Client: What are we starting from?

Consultant: A nanobody against a zinc ribbon domain-containing protein from Bacteroidota.

Target: MEVSMEREQVDYILVYFSYLMTSDEALALRHCTSSEKLATMTEGDREKMTPIYLSKGWLTDEKDALDLLKDGIDRFYQNVAERIMAEHADKVFMNKCPKCGRLARTPKARQCGHCGNEWR

Starting nanobody: EVQLVESGGGLVQAGGFLRLSCELRGSSSGDVYTAWFRQAPGKEREFVAGMGARKRYAEFVKGRFTISRDNAKSTVYLQMSSLKPEDTAIYFCARLVLGRRGGTLRFEEYWGRGTQVTVSS

Predicted starting complex, target first:
Amino acid sequence: MEVSMEREQVDYILVYFSYLMTSDEALALRHCTSSEKLATMTEGDREKMTPIYLSKGWLTDEKDALDLLKDGIDRFYQNVAERIMAEHADKVFMNKCPKCGRLARTPKARQCGHCGNEWR
Amino acid sequence: EVQLVESGGGLVQAGGFLRLSCELRGSSSGDVYTAWFRQAPGKEREFVAGMGARKRYAEFVKGRFTISRDNAKSTVYLQMSSLKPEDTAIYFCARLVLGRRGGTLRFEEYWGRGTQVTVSS
């Protein structure tokens, strides 16, 4: 039975444990991030910059990487985080507040951003 | 066919607030990058805020606007506060999808008709 992670946990894993991604996952993620950056530009700048991003490797043509995005960006993020936890849970430090149980902002944080509790 | 319907614009005094809505209609069920742009008279259309996996804001927003999504309603919102006269513009909702067409990566862009926001001093 598949269990869906909370979005906060997914984001935490992808930010701080991205080194556990496969090559195709890393390419897909950079492609998404670069696409979002390009989308902030004017139409003319998007047309100008898209081929440059592709030549720099910030976008990808690779089918295996693009297939990971077929069900959308949110599903992709979820899938990556779930695979990391399925295969590398022993390497992922989920820094949860000992008082309230909520996930701290970073793996190295010593203060809970939710309840203010501090720990060493 | 993809359709974007904006609402929530209007006339408001400086310092006020508005909530713009963008309803996403059509066949797209996948994750899409949805963004708000604005265009003031005599100026180019400029990015305001966008939402894909993460939220992005133009520098001039400076914490005054918040983008959010309600997937159950297929709607993206722009909550605008501390409005200034220079925020006066037509605000457009856009869906931007990067795809391959004829061997070239290109954005497919879908735009709403826009909603007028007028901020009086």
């Amino acid at each position: 039975m598949e269990v869906s992670m909370e979005r906060e946990q997914v984001d935490y894993i992808l930010v701080y444990f991205s080194y556990l991604m496969t090559s195709d996952e890393a390419l897909a993620l950079r492609h998404c991030t670069s696409s979002e950056k390009l989308a902030t530009m004017t139409e003319g700048d998007r047309e100008k910059m898209t081929p440059i991003y592709l030549s720099k490797g910030w976008l990808t043509d690779e089918k295996d990487a693009l297939d990971l995005l077929k069900d959308g960006i949110d599903r992709f993020y979820q899938n990556v985080a779930e695979r990391i936890m399925a295969e590398h849970a022993d390497k992922v430090f989920m820094n949860k507040c000992p008082k309230c149980g909520r996930l701290a902002r970073t793996p190295k944080a010593r203060q809970c951003g939710h309840c203010g509790n501090e720990w060493r | 066919e993809v359709q974007l319907v904006e609402s929530g614009g209007g006339l408001v005094q400086a310092g006020g607030f508005l909530r713009l809505s963008c309803e996403l209609r059509g066949s797209s069920s996948g994750d899409v990058y949805t963004a708000w742009f604005r265009q003031a008279p005599g100026k180019e259309r400029e990015f305001v805020a966008g939402m894909g996996a993460r939220k992005r804001y133009a520098e001039f927003v400076k914490g005054r606007f918040t983008i959010s999504r309600d997937n159950a309603k297929s709607t993206v919102y722009l909550q605008m506060s501390s409005l200034k006269p220079e925020d006066t513009a037509i605000y457009f909702c856009a869906r931007l999808v990067l795809g391959r067409r004829g061997g070239t990566l290109r954005f497919e862009e879908y735009w709403g008709r826009g909603t007028q926001v007028t901020v009086s001093s």

Numbering runs sequentially along each chain, not by an antibody scheme. All structures and outcomes here come from computed predictions, not measurements.

The binder sits on a mostly helical surface. Its Y33, L96 and F107 gather around target A39, and the CDR2 backbone hydrogen-bonds to target E36. Binder R69, R100, R106 and E109 form salt bridges with target D74, D61, E47 and R46, respectively.

Client: What happens with D31->P, G52->L and R54->A?

Consultant: That mutant scores below the starting design. Binder D31 lay against target G72 and D74 and hydrogen-bonded to the I73 backbone; proline touches L69 instead. The new leucine reaches target C32, E36 and I73, and the alanine's backbone bonds to E36. These gains may not repay the lost contacts, but no single swap can be blamed.

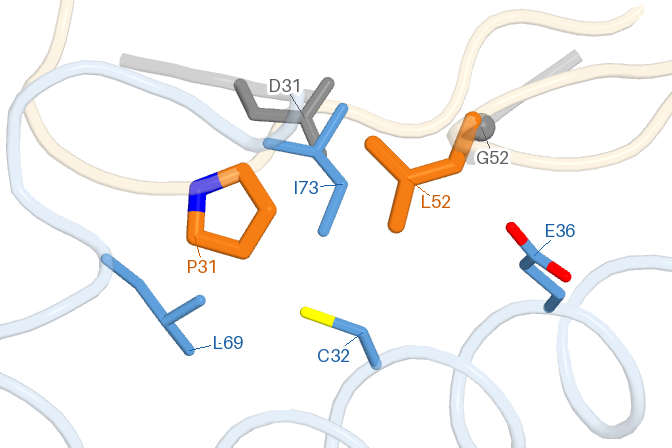
D31->P and G52->L near target C32, E36, L69 and I73, with the old binder laid onto the new pose, old side chains gray, new ones orange and target residues blue. In every panel, a dashed line is a polar contact in that particular model; the text follows the consensus of the predictions, so the two can differ.

Client: And F107->Y alone?

Consultant: It also scores below the start. In CDR3, the phenylalanine nestles against target S35, L38, A39 and R46. Tyrosine hydrogen-bonds to the S35 backbone but loses A39, so its hydroxyl may pull the ring from a better position.

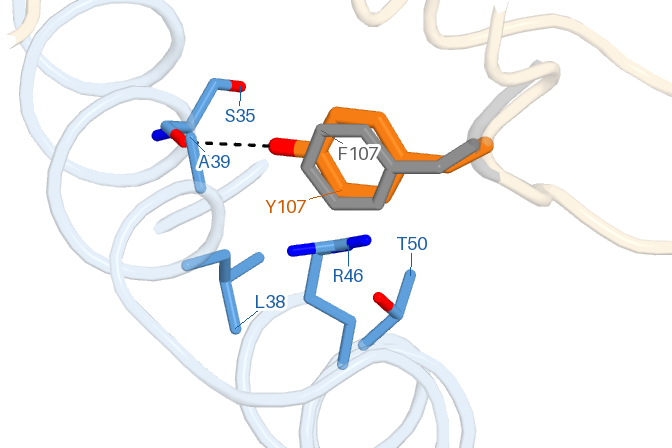
F107->Y among target S35, L38, A39, R46 and T50.

Client: What about D31->Y, Y33->R, R56->Y and F107->Y together?

Consultant: This one scores far below the start. No reliable binding arrangement emerges, so there are no new contacts to read. Arginine replaces a ring that rested on target E36 and A39, which could be disruptive, though the other swaps may contribute.

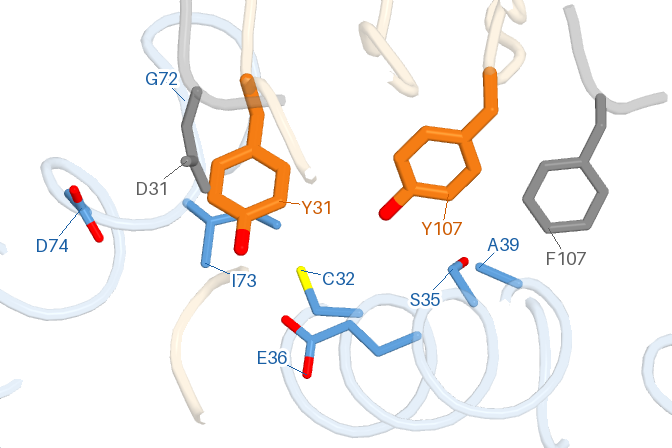
F107->Y and D31->Y laid onto the earlier pose, near target S35, E36, A39, I73 and D74.

Client: How does F107->W fare?

Consultant: It scores above the start and becomes the running best. Tryptophan keeps the phenylalanine's contacts with target S35, L38, A39 and R46 and adds a hydrogen bond to T50. Binder L98 also gains target H31 and T50. Unlike tyrosine, the indole seems to offer a polar bond without sacrificing packing.

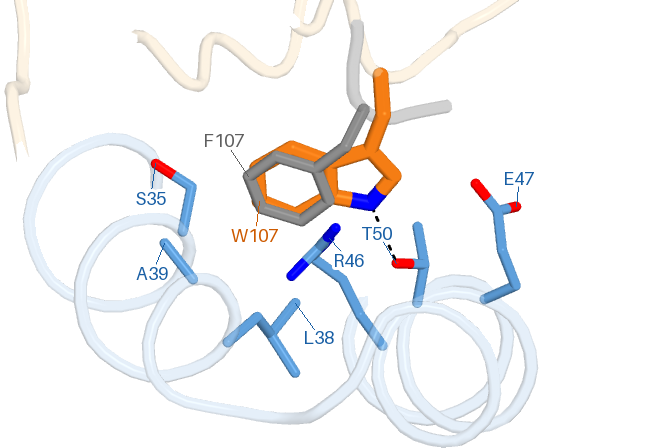
F107->W beside target S35, L38, A39, R46 and T50.

Client: Suppose we add R54->S and E109->D?

Consultant: The mutant scores above the running best, so both swaps stay. Binder position 54 only grazes target E36 either way. The shorter aspartate keeps the salt bridge to target R46 and remains near E43, but is no longer close to E47. Reduced repulsion is plausible, though neither swap is isolated.

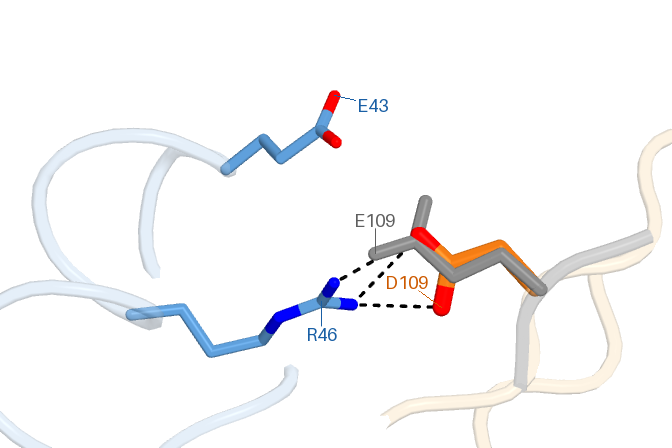
E109->D near target E43 and R46.

Client: What do G30->E, R56->A, L98->R and L105->Q do?

Consultant: They score far below the running best, and the complex cannot be placed with confidence. Binder L98 covered target H31, S35, T50 and L59, while L105 covered H31 and L54. Polar replacements probably suit that partly greasy patch poorly. Alanine also removes the side chain that touched target T33 and K37, so the cause is uncertain.

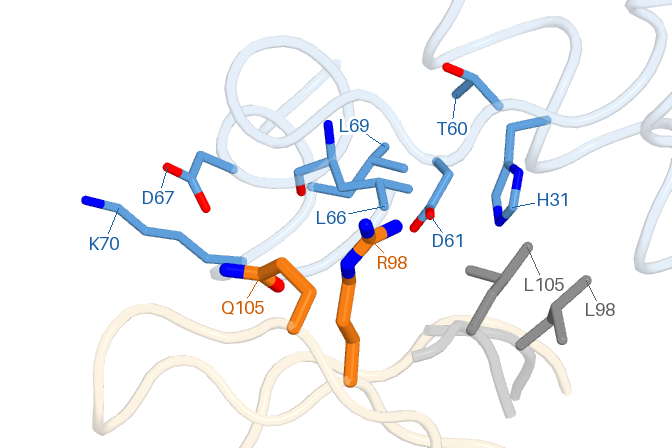
L105->Q and L98->R laid onto the earlier pose, near target H31, T60, D61 and L66.

Client: And D31->S, Y33->W, G52->P and S54->F?

Consultant: Together they score below the running best. Serine bonds to target D74 without aspartate's repulsion, and tryptophan keeps E36 and A39. Proline touches target I73, while phenylalanine makes only glancing contacts. The binder's A53 backbone loses its bond to target E36 and finds R7, suggesting an unhelpful shift of CDR2.

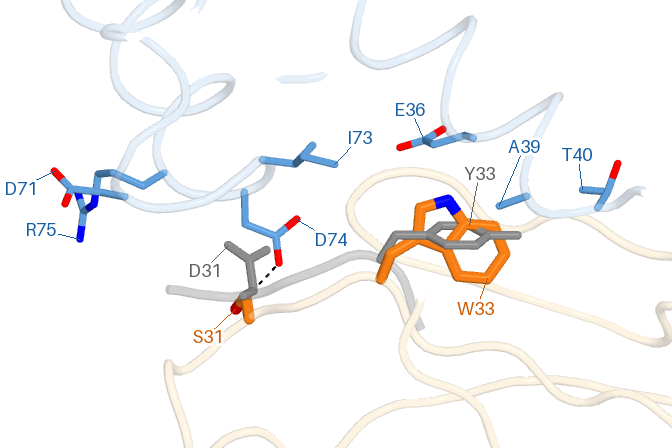
D31->S and Y33->W near target E36, A39, I73 and D74.

Client: How about D31->F, Y33->I, A53->V and L96->I?

Consultant: This mutant scores above the running best and takes its place. Phenylalanine removes an acid beside target D74 and lies against C32 and I73. Valine contacts target C32 and T33, I33 adds target S35 to the tyrosine's partners, and I96 keeps A39. The backbones of binder G52 and S54 now bond to target E36, and that of G30 to K70. Better nonpolar fit may be seating the loops, but the credit belongs to the set.

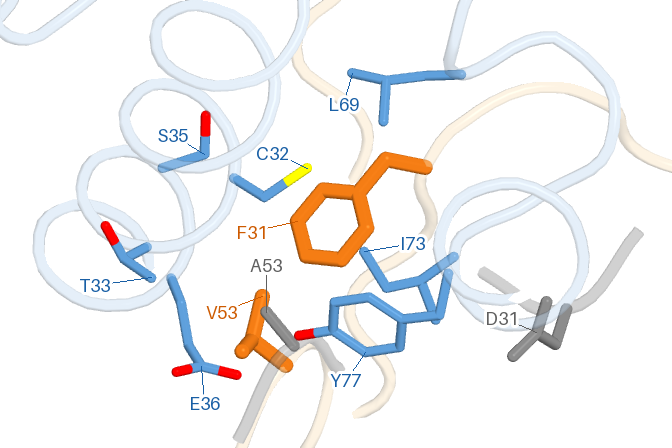
A53->V and D31->F near target C32, T33, E36 and I73.

Client: What if we then make F31->I?

Consultant: It scores below the running best. Isoleucine gives up target C32 and I73 and merely brushes L69, and binder G30 loses its backbone bond to target K70. Being hydrophobic seems insufficient here; the ring's reach and shape probably matter.

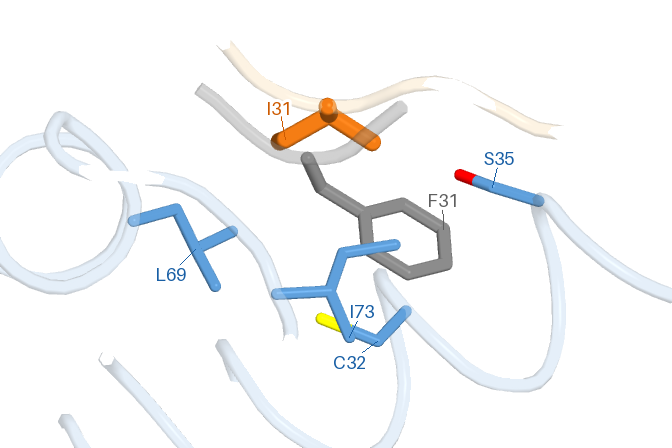
F31->I near target C32, S35, L69 and I73.

Client: And V97->L, G99->K and G102->S?

Consultant: The mutant scores about level with the running best and is not kept. None of these CDR3 positions touches the target consistently, before or after, which may explain the tolerance.

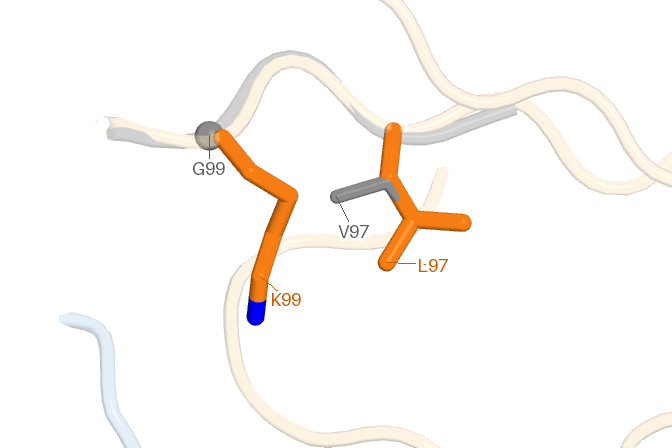
V97->L and G99->K, with no target residue close enough to draw.

Client: What comes of R56->G and R100->H?

Consultant: Again the score is much the same, and the running best stands. Glycine loses the salt bridge to target E36 and the contact with K37. Histidine keeps target L66 and rests against D61 instead of bonding to its backbone. Neither arginine looks essential, although opposing effects could cancel.

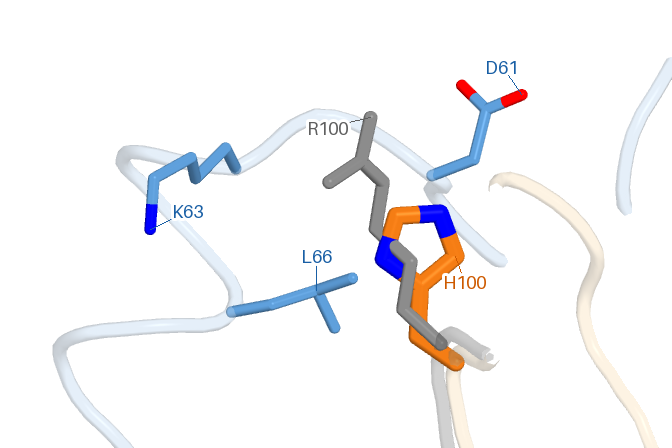
R100->H beside target D61, K63 and L66.

Client: How do S28->L, T34->S and G99->K turn out?

Consultant: They score above the running best and are carried forward. None has a lasting target contact in either form, so direct contacts don't explain it. Elsewhere, binder N71 gains a hydrogen bond to target D74, and binder R100 and L105 reach target K63 and L59, respectively. The loops may be settling differently.

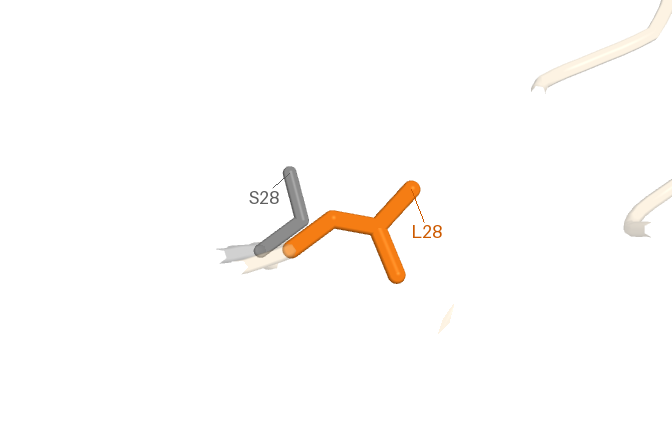
S28->L, with no target residue near enough to show.

Client: And V53->Q, S54->K, I96->E and R100->H?

Consultant: That mutant scores far below the running best. Glutamine trades valine's packing on target C32 and I73 for hydrogen bonds to T33 and Y77. Lysine loses serine's side-chain bond to target E36, and histidine loses D61 and K63. Glutamate gains a salt bridge to target R46 but puts a charge against A39. The new polar contacts may not repay the cost of shedding water, though the swaps cannot be separated.

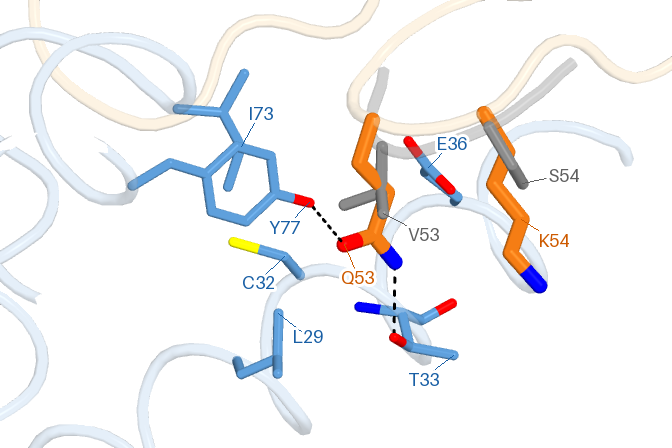
V53->Q and S54->K near target C32, T33, E36, I73 and Y77.

Client: What about S54->H by itself?

Consultant: It scores roughly even with the running best, so serine stays. The side-chain bond to target E36 goes while the backbone bond survives, suggesting that the serine hydroxyl is dispensable.

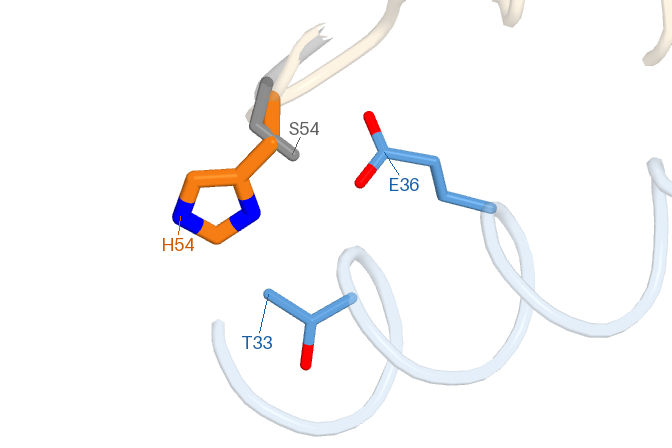
S54->H beside target T33 and E36.

Client: And G52->T?

Consultant: The mutant scores below the running best. Threonine touches and hydrogen-bonds to target E36, but binder S54 loses its backbone bond there and V53 loses target C32. A side chain probably crowds this spot, consistent with the leucine and proline mutants, although those carried other swaps.

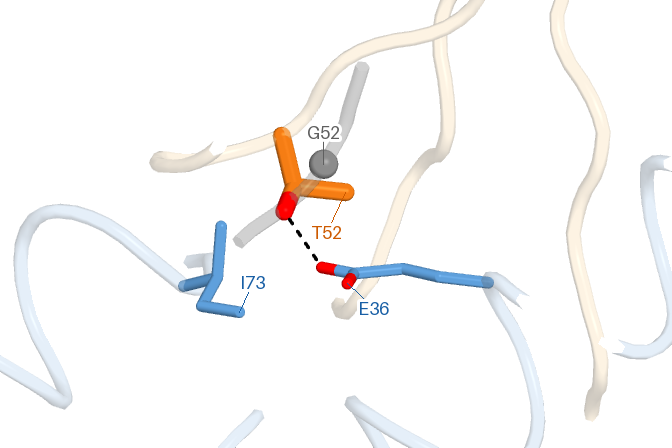
G52->T near target E36 and I73.

Client: Which design comes out best overall?

Consultant: The one completed by S28->L, T34->S and G99->K. It also carries D31->F, Y33->I, A53->V, R54->S, L96->I, F107->W and E109->D. It scores far above the start, with a confidently predicted interface.

Final nanobody: EVQLVESGGGLVQAGGFLRLSCELRGSLSGFVISAWFRQAPGKEREFVAGMGVSKRYAEFVKGRFTISRDNAKSTVYLQMSSLKPEDTAIYFCARIVLKRRGGTLRWEDYWGRGTQVTVSS

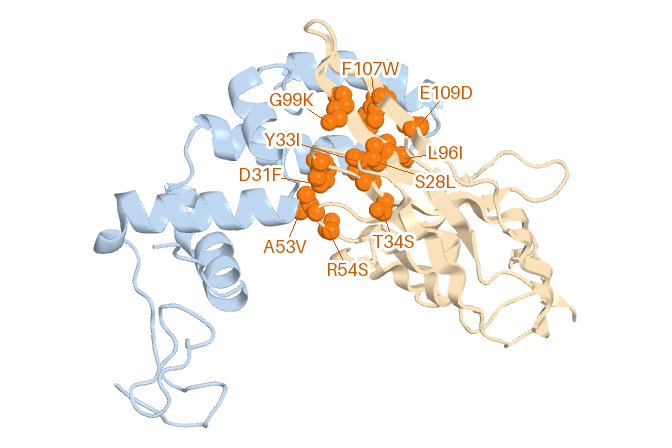
The final complex, with the target pale blue, the binder pale orange and side chains that differ from the start as orange spheres.

Client: So what does this target want from a binder?

Consultant: The predictions favor nonpolar packing around a backbone grip on target E36. Single swaps give the clearest support: tryptophan at binder 107 against target S35, L38, R46 and T50, phenylalanine at 31 against C32 and I73, and glycine at 52 beside E36.

Grouped swaps suggest keeping valine at binder 53, isoleucines at 33 and 96 over target A39, and leucines at 98 and 105 over target H31 and L59. The best design also pairs binder D109 with target R46, and binder R69 with target D74. Binder positions 54, 56 and 100 appear more forgiving.

The predictions argue against tyrosine at binder 107, isoleucine at 31, a side chain at 52 and, less certainly, polar or charged replacements at 33, 53, 96, 98 and 105. An extra hydrogen bond seems worthwhile only when the surrounding packing survives.